A phenylalanine was the only aromatic residue at the binding site on the target, a putative PIN-family toxin component of a toxin-antitoxin system from Gammaproteobacteria. It lay among helical leucines, with charged side chains nearby. The binder was a 73-residue minibinder. None of the designs was made or assayed; all structures and binding effects were computed.

Target: MKMNKLPQIVIDTCVLISALLSRQGASFNLLKRLGTGEFEINLSVPLCFEYESIAKRIALEKQLQLTEKDIEELVEIMTKSANLWKIYFLTRPFLPDPNDELLLELAFHANCDFIVTHNLKDFRGVKDYFGIEVVTPKQFIQFLETQHQE

Starting binder: NEKKEREEEIERLMRRIEEAAELAAKFSERFAKRLKKGGNEDDVSIAFLLLIFAFNILARLIAKLIELLKKQQ

The predicted pose of the binder on its target:
Amino acid sequence: MKMNKLPQIVIDTCVLISALLSRQGASFNLLKRLGTGEFEINLSVPLCFEYESIAKRIALEKQLQLTEKDIEELVEIMTKSANLWKIYFLTRPFLPDPNDELLLELAFHANCDFIVTHNLKDFRGVKDYFGIEVVTPKQFIQFLETQHQE
Amino acid sequence: NEKKEREEEIERLMRRIEEAAELAAKFSERFAKRLKKGGNEDDVSIAFLLLIFAFNILARLIAKLIELLKKQQ
């Protein structure tokens, strides 16, 4: 299906982490395309905080040559390319994991078309209940390729 | 005044281009230092990603500027 507007997505933290660990994967390939005008990402302050917190932890655990400043700058430049949303917590969570719920609340509030994650099963029920597609980075890239066909 | 508004838009866009170019230069230098160090490319993927983000932003802003300048003809 061709969309008349840029796809609105949220990116699960696990996708960001995968991109930091490997340049060969779909996660890295997806993030390389940020800012190209093919889609728009949506962020919230809590999600940005989660990105920084987990990326700093993984960099330490994996002994990556990344400083905390490198990670802070990565998140900052992502926000320059994103729609930023102010999110108020809801009292009735849909998903059992609070981090997944945070991502879902953002996606719903921002009227996103896609949640991009490696963990599809953690978001079971989201498409049926909220009408938001839950896809992997590879599946999302495949979707983008269909948008370029004439 | 449409001419004044267009000139202001071009000025704002040029300022954004300057900011994006400064980021690209900073990240290029950082990436080059990581390469000289001889580090594992998997360990420096964030430096490479930062550089790509900066170039993507810069390219899009330049494309917008070119489009605006064509409308002045």

Initially, the binder's second helix lay against target L20, F28, L31, L34, L74 and I77, while its first helix formed salt bridges with target D70 and E73. Every substitution below was made in the binder, and each mutant was built from and compared with the best design so far.

## Mutant 1: E41A and N56F

Predicted binding strength for the E41A/N56F mutant was lower than for the starting design. Binder E41 had formed a salt bridge with target R23, and N56 had hydrogen-bonded to the backbone of target K32 and L34. Neither replacement side chain can make those bonds. The mutant could not be placed reliably, and either substitution may have been responsible.

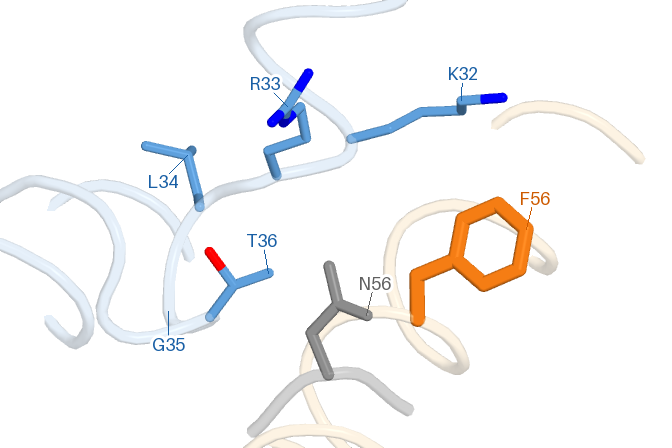
N56F beside target K32, L34 and G35, with the old side chain gray, the new one orange and target residues blue. Only one of the repeated predictions is pictured each time, with dashes for its possible hydrogen bonds; the description keeps to bonds found in a majority of the models.

## Mutant 2: S45I

According to the model, S45I likely enhanced binding. Serine had contacted only target R23, whereas isoleucine also reached F28, plausibly covering more nonpolar surface. Binder R60 additionally met target G37. S45I was carried forward.

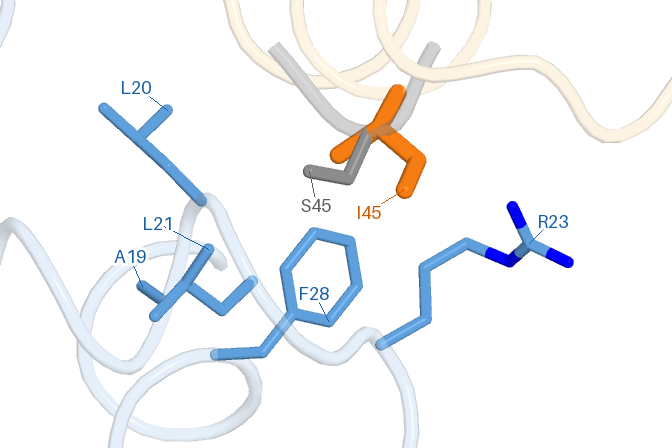
S45I with target L20, R23 and F28.

## Mutant 3: I57L

When I57L was introduced, predicted binding improved, and the substitution was kept. Isoleucine had rested against target I77; leucine lay against K80 instead, while binder R60 left target G37. Branching farther from the backbone, leucine may have suited both the helix and the lysine's hydrocarbon stem.

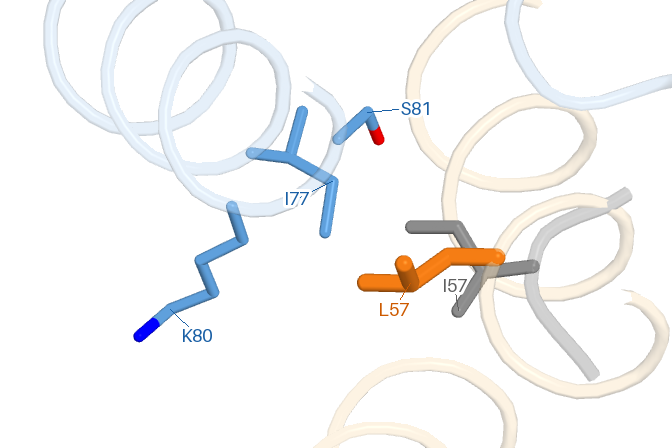
I57L with target I77, K80 and S81.

## Mutant 4: I46L

I46L was expected to lower affinity sharply and was discarded. Isoleucine had touched target L20, L66, D70, I71 and L74, of which leucine retained only L66. Binder D42 also lost its contact with target L66 and its hydrogen bond to the Q65 backbone. The isomers have the same size, so shape presumably mattered in these surroundings.

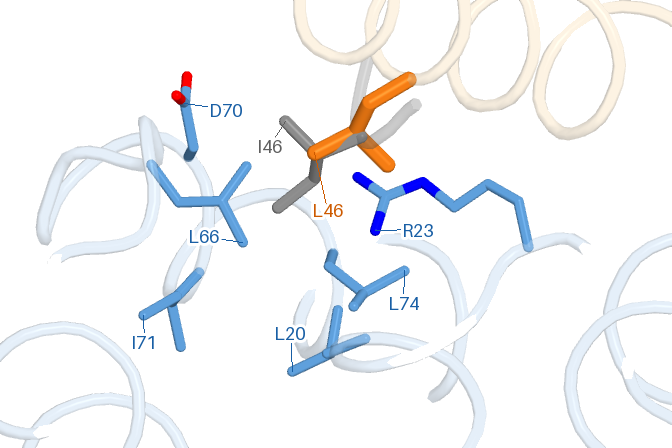
I46L with target L20, L66, D70, I71 and L74.

## Mutant 5: G39M

With G39M in place, the binder was predicted to bind worse. Neither residue at this loop position touched the target consistently. Binder I45 gained target S22, but D42 lost Q65 and L66. Glycine permits backbone angles unfavorable to methionine, so the loop may have shifted. G39 was retained.

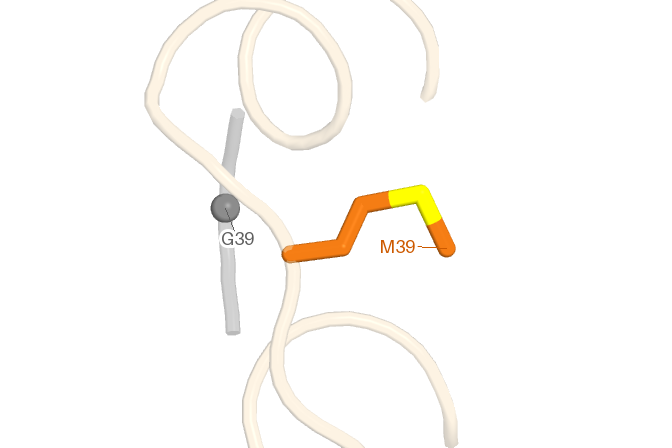
G39M, with no target residue close enough to be drawn.

## Mutant 6: R34K and L57D

The computed consequence of R34K with L57D was greatly weakened binding. Binder R34 had paired with target D70, and L57 had lain against K80. No dependable arrangement emerged for the mutant. A shorter cation or a helix-destabilizing aspartate could each have contributed, and neither was kept.

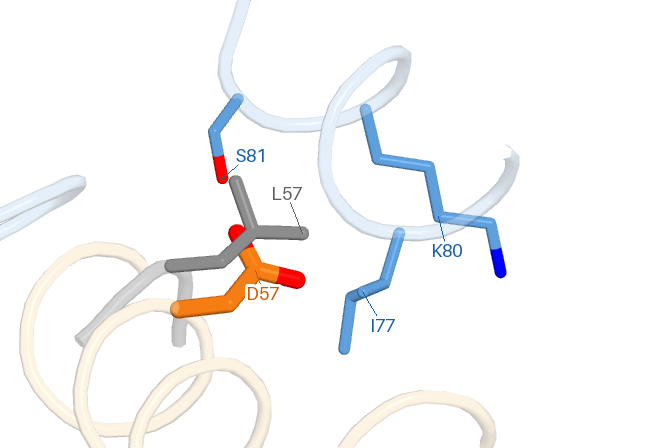
L57D with target I77, K80 and S81.

## Mutant 7: E9W

Predicted binding for the E9W mutant was far weaker than for the best design so far, and it was set aside. E9, in the binder's first helix, had no persistent target contact, yet the mutant's placement became uncertain. The contacts did not explain this result.

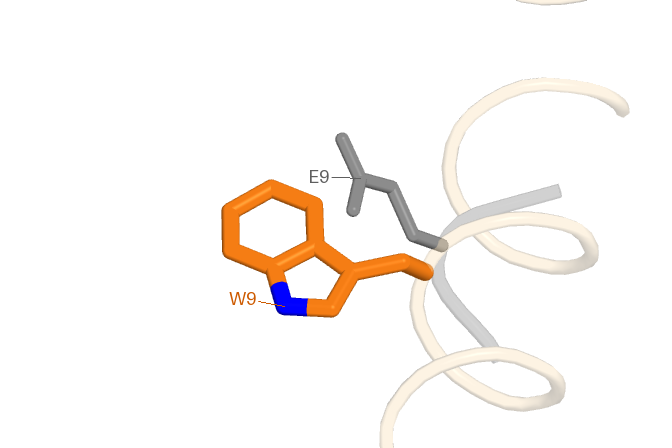
E9W, with no target residue near enough to be shown.

## Mutant 8: L57E

The model indicated that L57E likely diminished binding. Glutamate only grazed target K80 and S81, forming no salt bridge despite the neighboring positive charge. This suggested that the position benefited more from nonpolar contact with the lysine than from an opposite charge. L57 stayed.

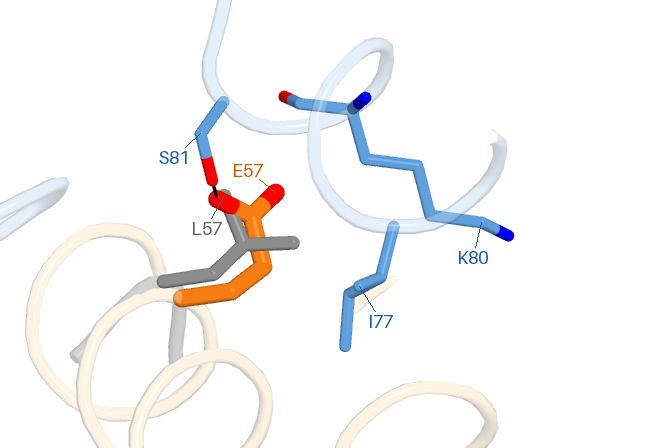
L57E with target I77, K80 and S81.

## Mutant 9: N40I and L49G

On introduction of N40I and L49G, predicted binding declined steeply, and both were rejected. Binder loop residue N40 had hydrogen-bonded to target Q65, and L49 had contacted F28. The mutant had no well-defined bound position. Glycine would remove nonpolar bulk and loosen the helix, but its effect could not be separated from that of N40I.

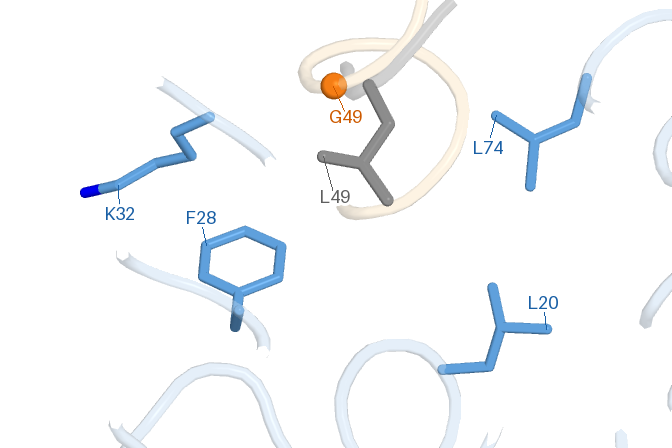
L49G, laid onto the earlier design's pose, with target L20, F28, K32 and L74.

## Mutant 10: F48K

F48K was expected to reduce affinity greatly and was dropped. The phenylalanine had lain against target F28 and K32, whereas lysine made no lasting contact. Binder D42 also disengaged from target L64, Q65 and L66. Losing the ring and bringing a positive charge near K32 were both plausible causes.

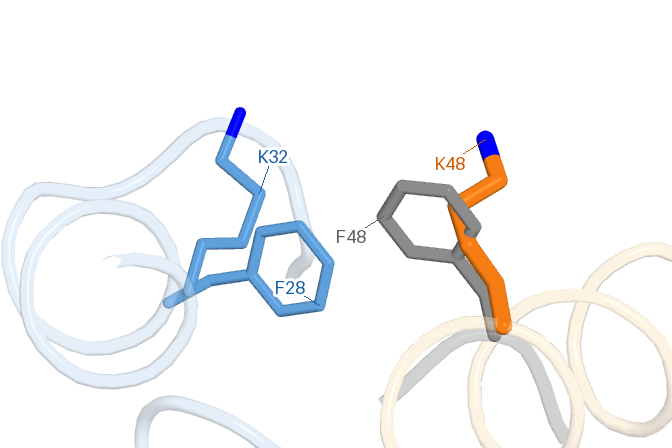
F48K with target F28 and K32.

## Mutant 11: R34K

With R34K alone, modelled binding was far worse, so arginine remained. Its salt bridge to target D70 gave way to a glancing contact, and target K32 exchanged binder F48 for L49. Arginine's longer reach and broad guanidinium group were probably needed. This substitution could by itself have accounted for the outcome of mutant 6.

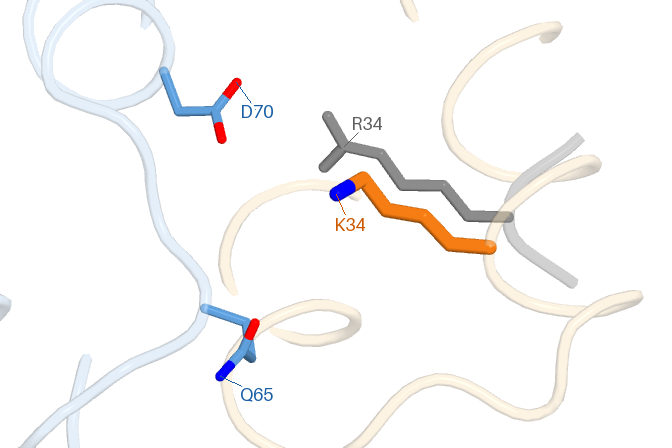
R34K with target Q65 and D70.

## Mutant 12: D43A and V44I

The predicted consequence of D43A with V44I was strengthened binding, and both were carried forward. Aspartate had brushed target Q65, and alanine brushed Q65 and L66. Position 44 stayed clear of the target, while binder N56 lost its bond to the K32 backbone. These contacts explained little; both replacements favor helices more than the originals, which may have steadied the start of the second helix.

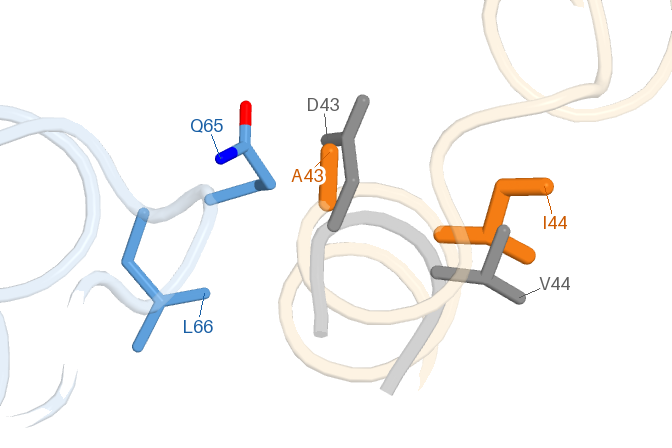
D43A and V44I with target Q65 and L66.

## Mutant 13: F27W

Computed binding strength for the F27W mutant fell far below that of the best design so far. Tryptophan preserved the phenylalanine's contact with target E73 and added I77, so lost contacts were not the explanation. The larger ring may have fitted poorly. F27 was retained.

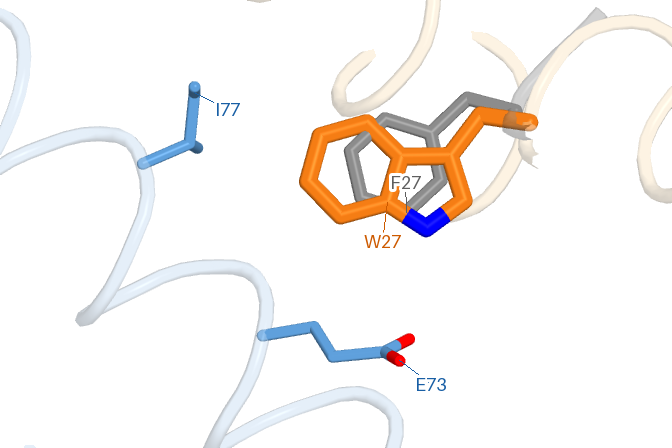
F27W with target E73 and I77.

## Mutant 14: R30K and A43Y

By the model's account, R30K with A43Y likely had little effect on binding, and neither was adopted. Lysine maintained the arginine's salt bridges to target D70 and E73, while tyrosine only skimmed Q65, T67 and D70. Binder E19 gained a salt bridge with target K80 and L49 reached K32, but D42 lost Q65 and L66. Gains and losses may have cancelled.

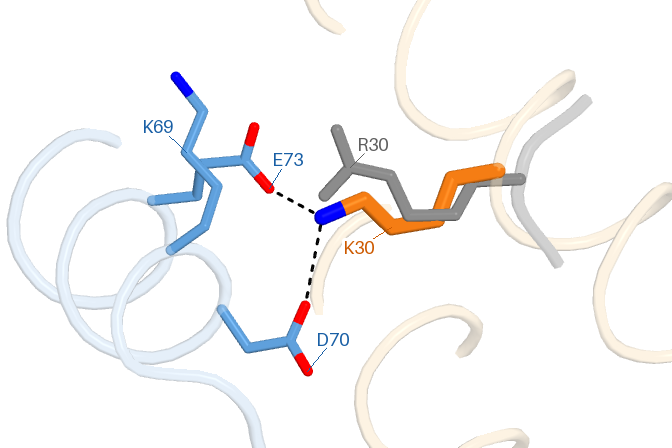
R30K with target K69, D70 and E73.

## Mutant 15: L23V and F27I

When L23V and F27I were introduced, predicted binding dropped sharply, and the pair was discarded. Binder L23 had contacted target K80, and F27 had contacted E73; the mutant's position was unresolved. The smaller, beta-branched residues may have reached less far or weakened the first helix, though their separate effects were unknown.

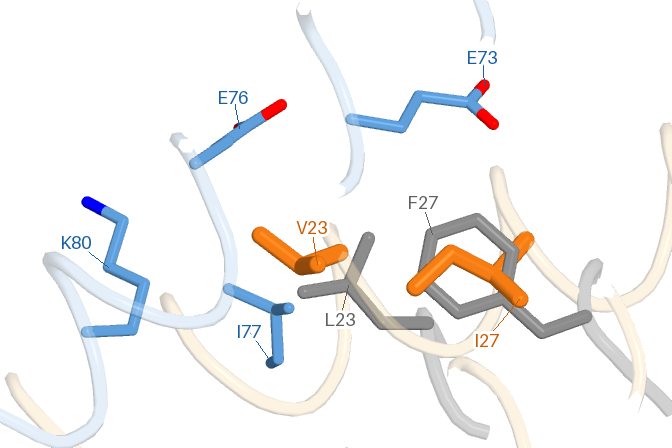
L23V and F27I with target E73, I77 and K80.

## Mutant 16: I52T and F53I

I52T with F53I was expected to raise affinity substantially, and both were kept. Threonine settled against target K32, which isoleucine had only grazed. At position 53, isoleucine retained target L34 and I77 but gave up L31, L74 and M78. Binder L49 gained L31 and K32, and E19 paired with K80, while R60 lost its bond to the S81 backbone. Reduced bulk may have let the helix seat better, but neither substitution could be credited alone.

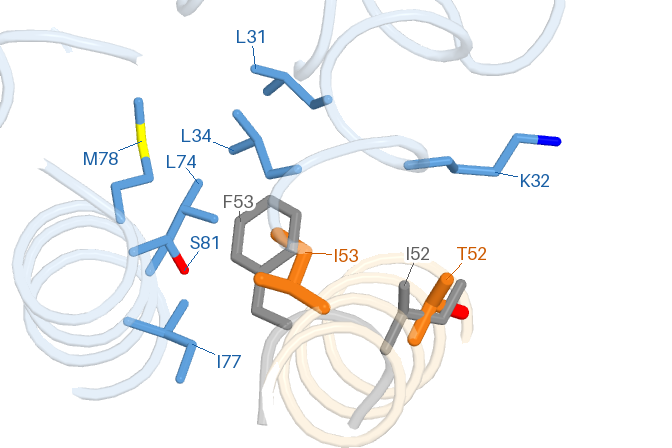
F53I and I52T with target L31, K32, L34, L74 and I77.

## Mutant 17: I45G and I46L

With I45G and I46L in place, predicted binding was about the same, and neither was taken up. Glycine nearly abandoned target R23 and F28, but leucine added L74 to the isoleucine's L66 and D70 contacts, and binder E41 gained a backbone hydrogen bond with R23. The contrast with mutant 4 suggested that room left by glycine, or the intervening substitutions, accommodated leucine.

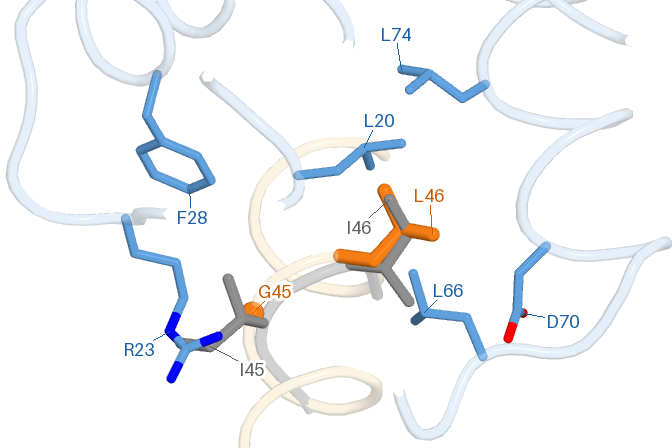
I46L and I45G with target R23, F28, L66, D70 and L74.

## Mutant 18: N40S

The computed consequence of N40S was preserved binding, and N40 was left in place. Serine touched target Q65 as asparagine had, and binder A43 gained a backbone-to-backbone hydrogen bond with Q65. Either small polar residue appeared to suit this loop.

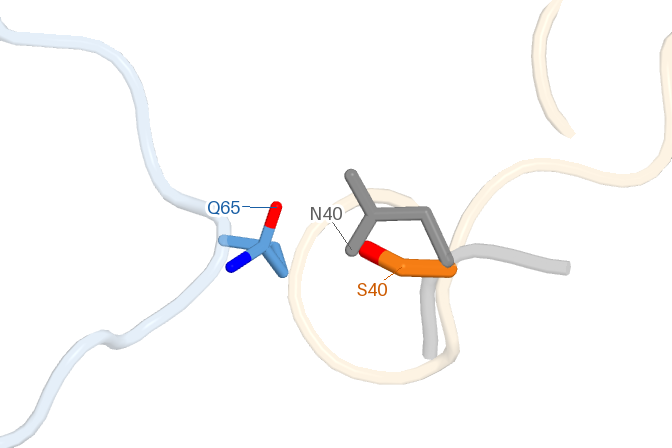
N40S with target Q65.

## Final design and target preferences

Mutant 16 was the best design overall, carrying D43A, V44I, S45I, I52T, F53I and I57L. Its interface was modelled with confidence, and it was predicted to bind far better than the starting design.

Final binder: NEKKEREEEIERLMRRIEEAAELAAKFSERFAKRLKKGGNEDAIIIAFLLLTIAFNLLARLIAKLIELLKKQQ

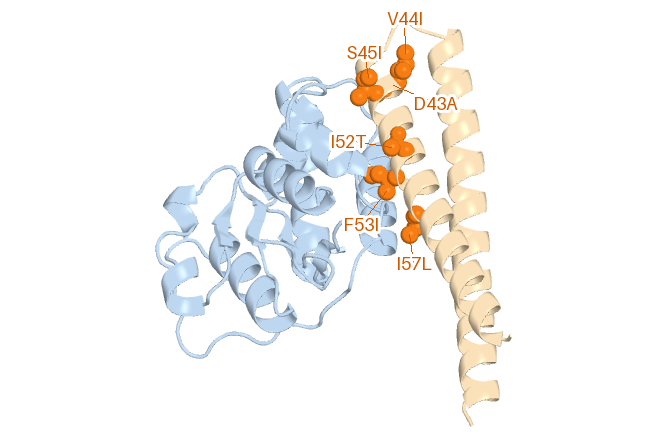
The final complex, with the target pale blue, the binder pale orange and side chains that differ from the start as orange spheres.

The predictions favored a largely aliphatic face on the binder's second helix: I45 against target R23 and F28, I46 against L66, L49 against F28, L31 and L74, I53 against L34 and I77, and L57 against K80. The smaller T52 and I53 were favored as a pair, as were A43 and I44.

Around this face, the predictions favored arginine at binder position 34 for target D70, whereas position 30 appeared to accept either arginine or lysine. Binder E19 and E41 paired with target K80 and R23, and N56 bonded to the target backbone, although none was varied alone. Phenylalanine was preferred at positions 27 and 48, and glycine at 39.

The predictions argued against an acid at binder position 57, lysine at 34 or 48, tryptophan at 9 or 27, and I46L on its own in the design where it was tried. Overall, side-chain shape appeared to matter more than added bulk.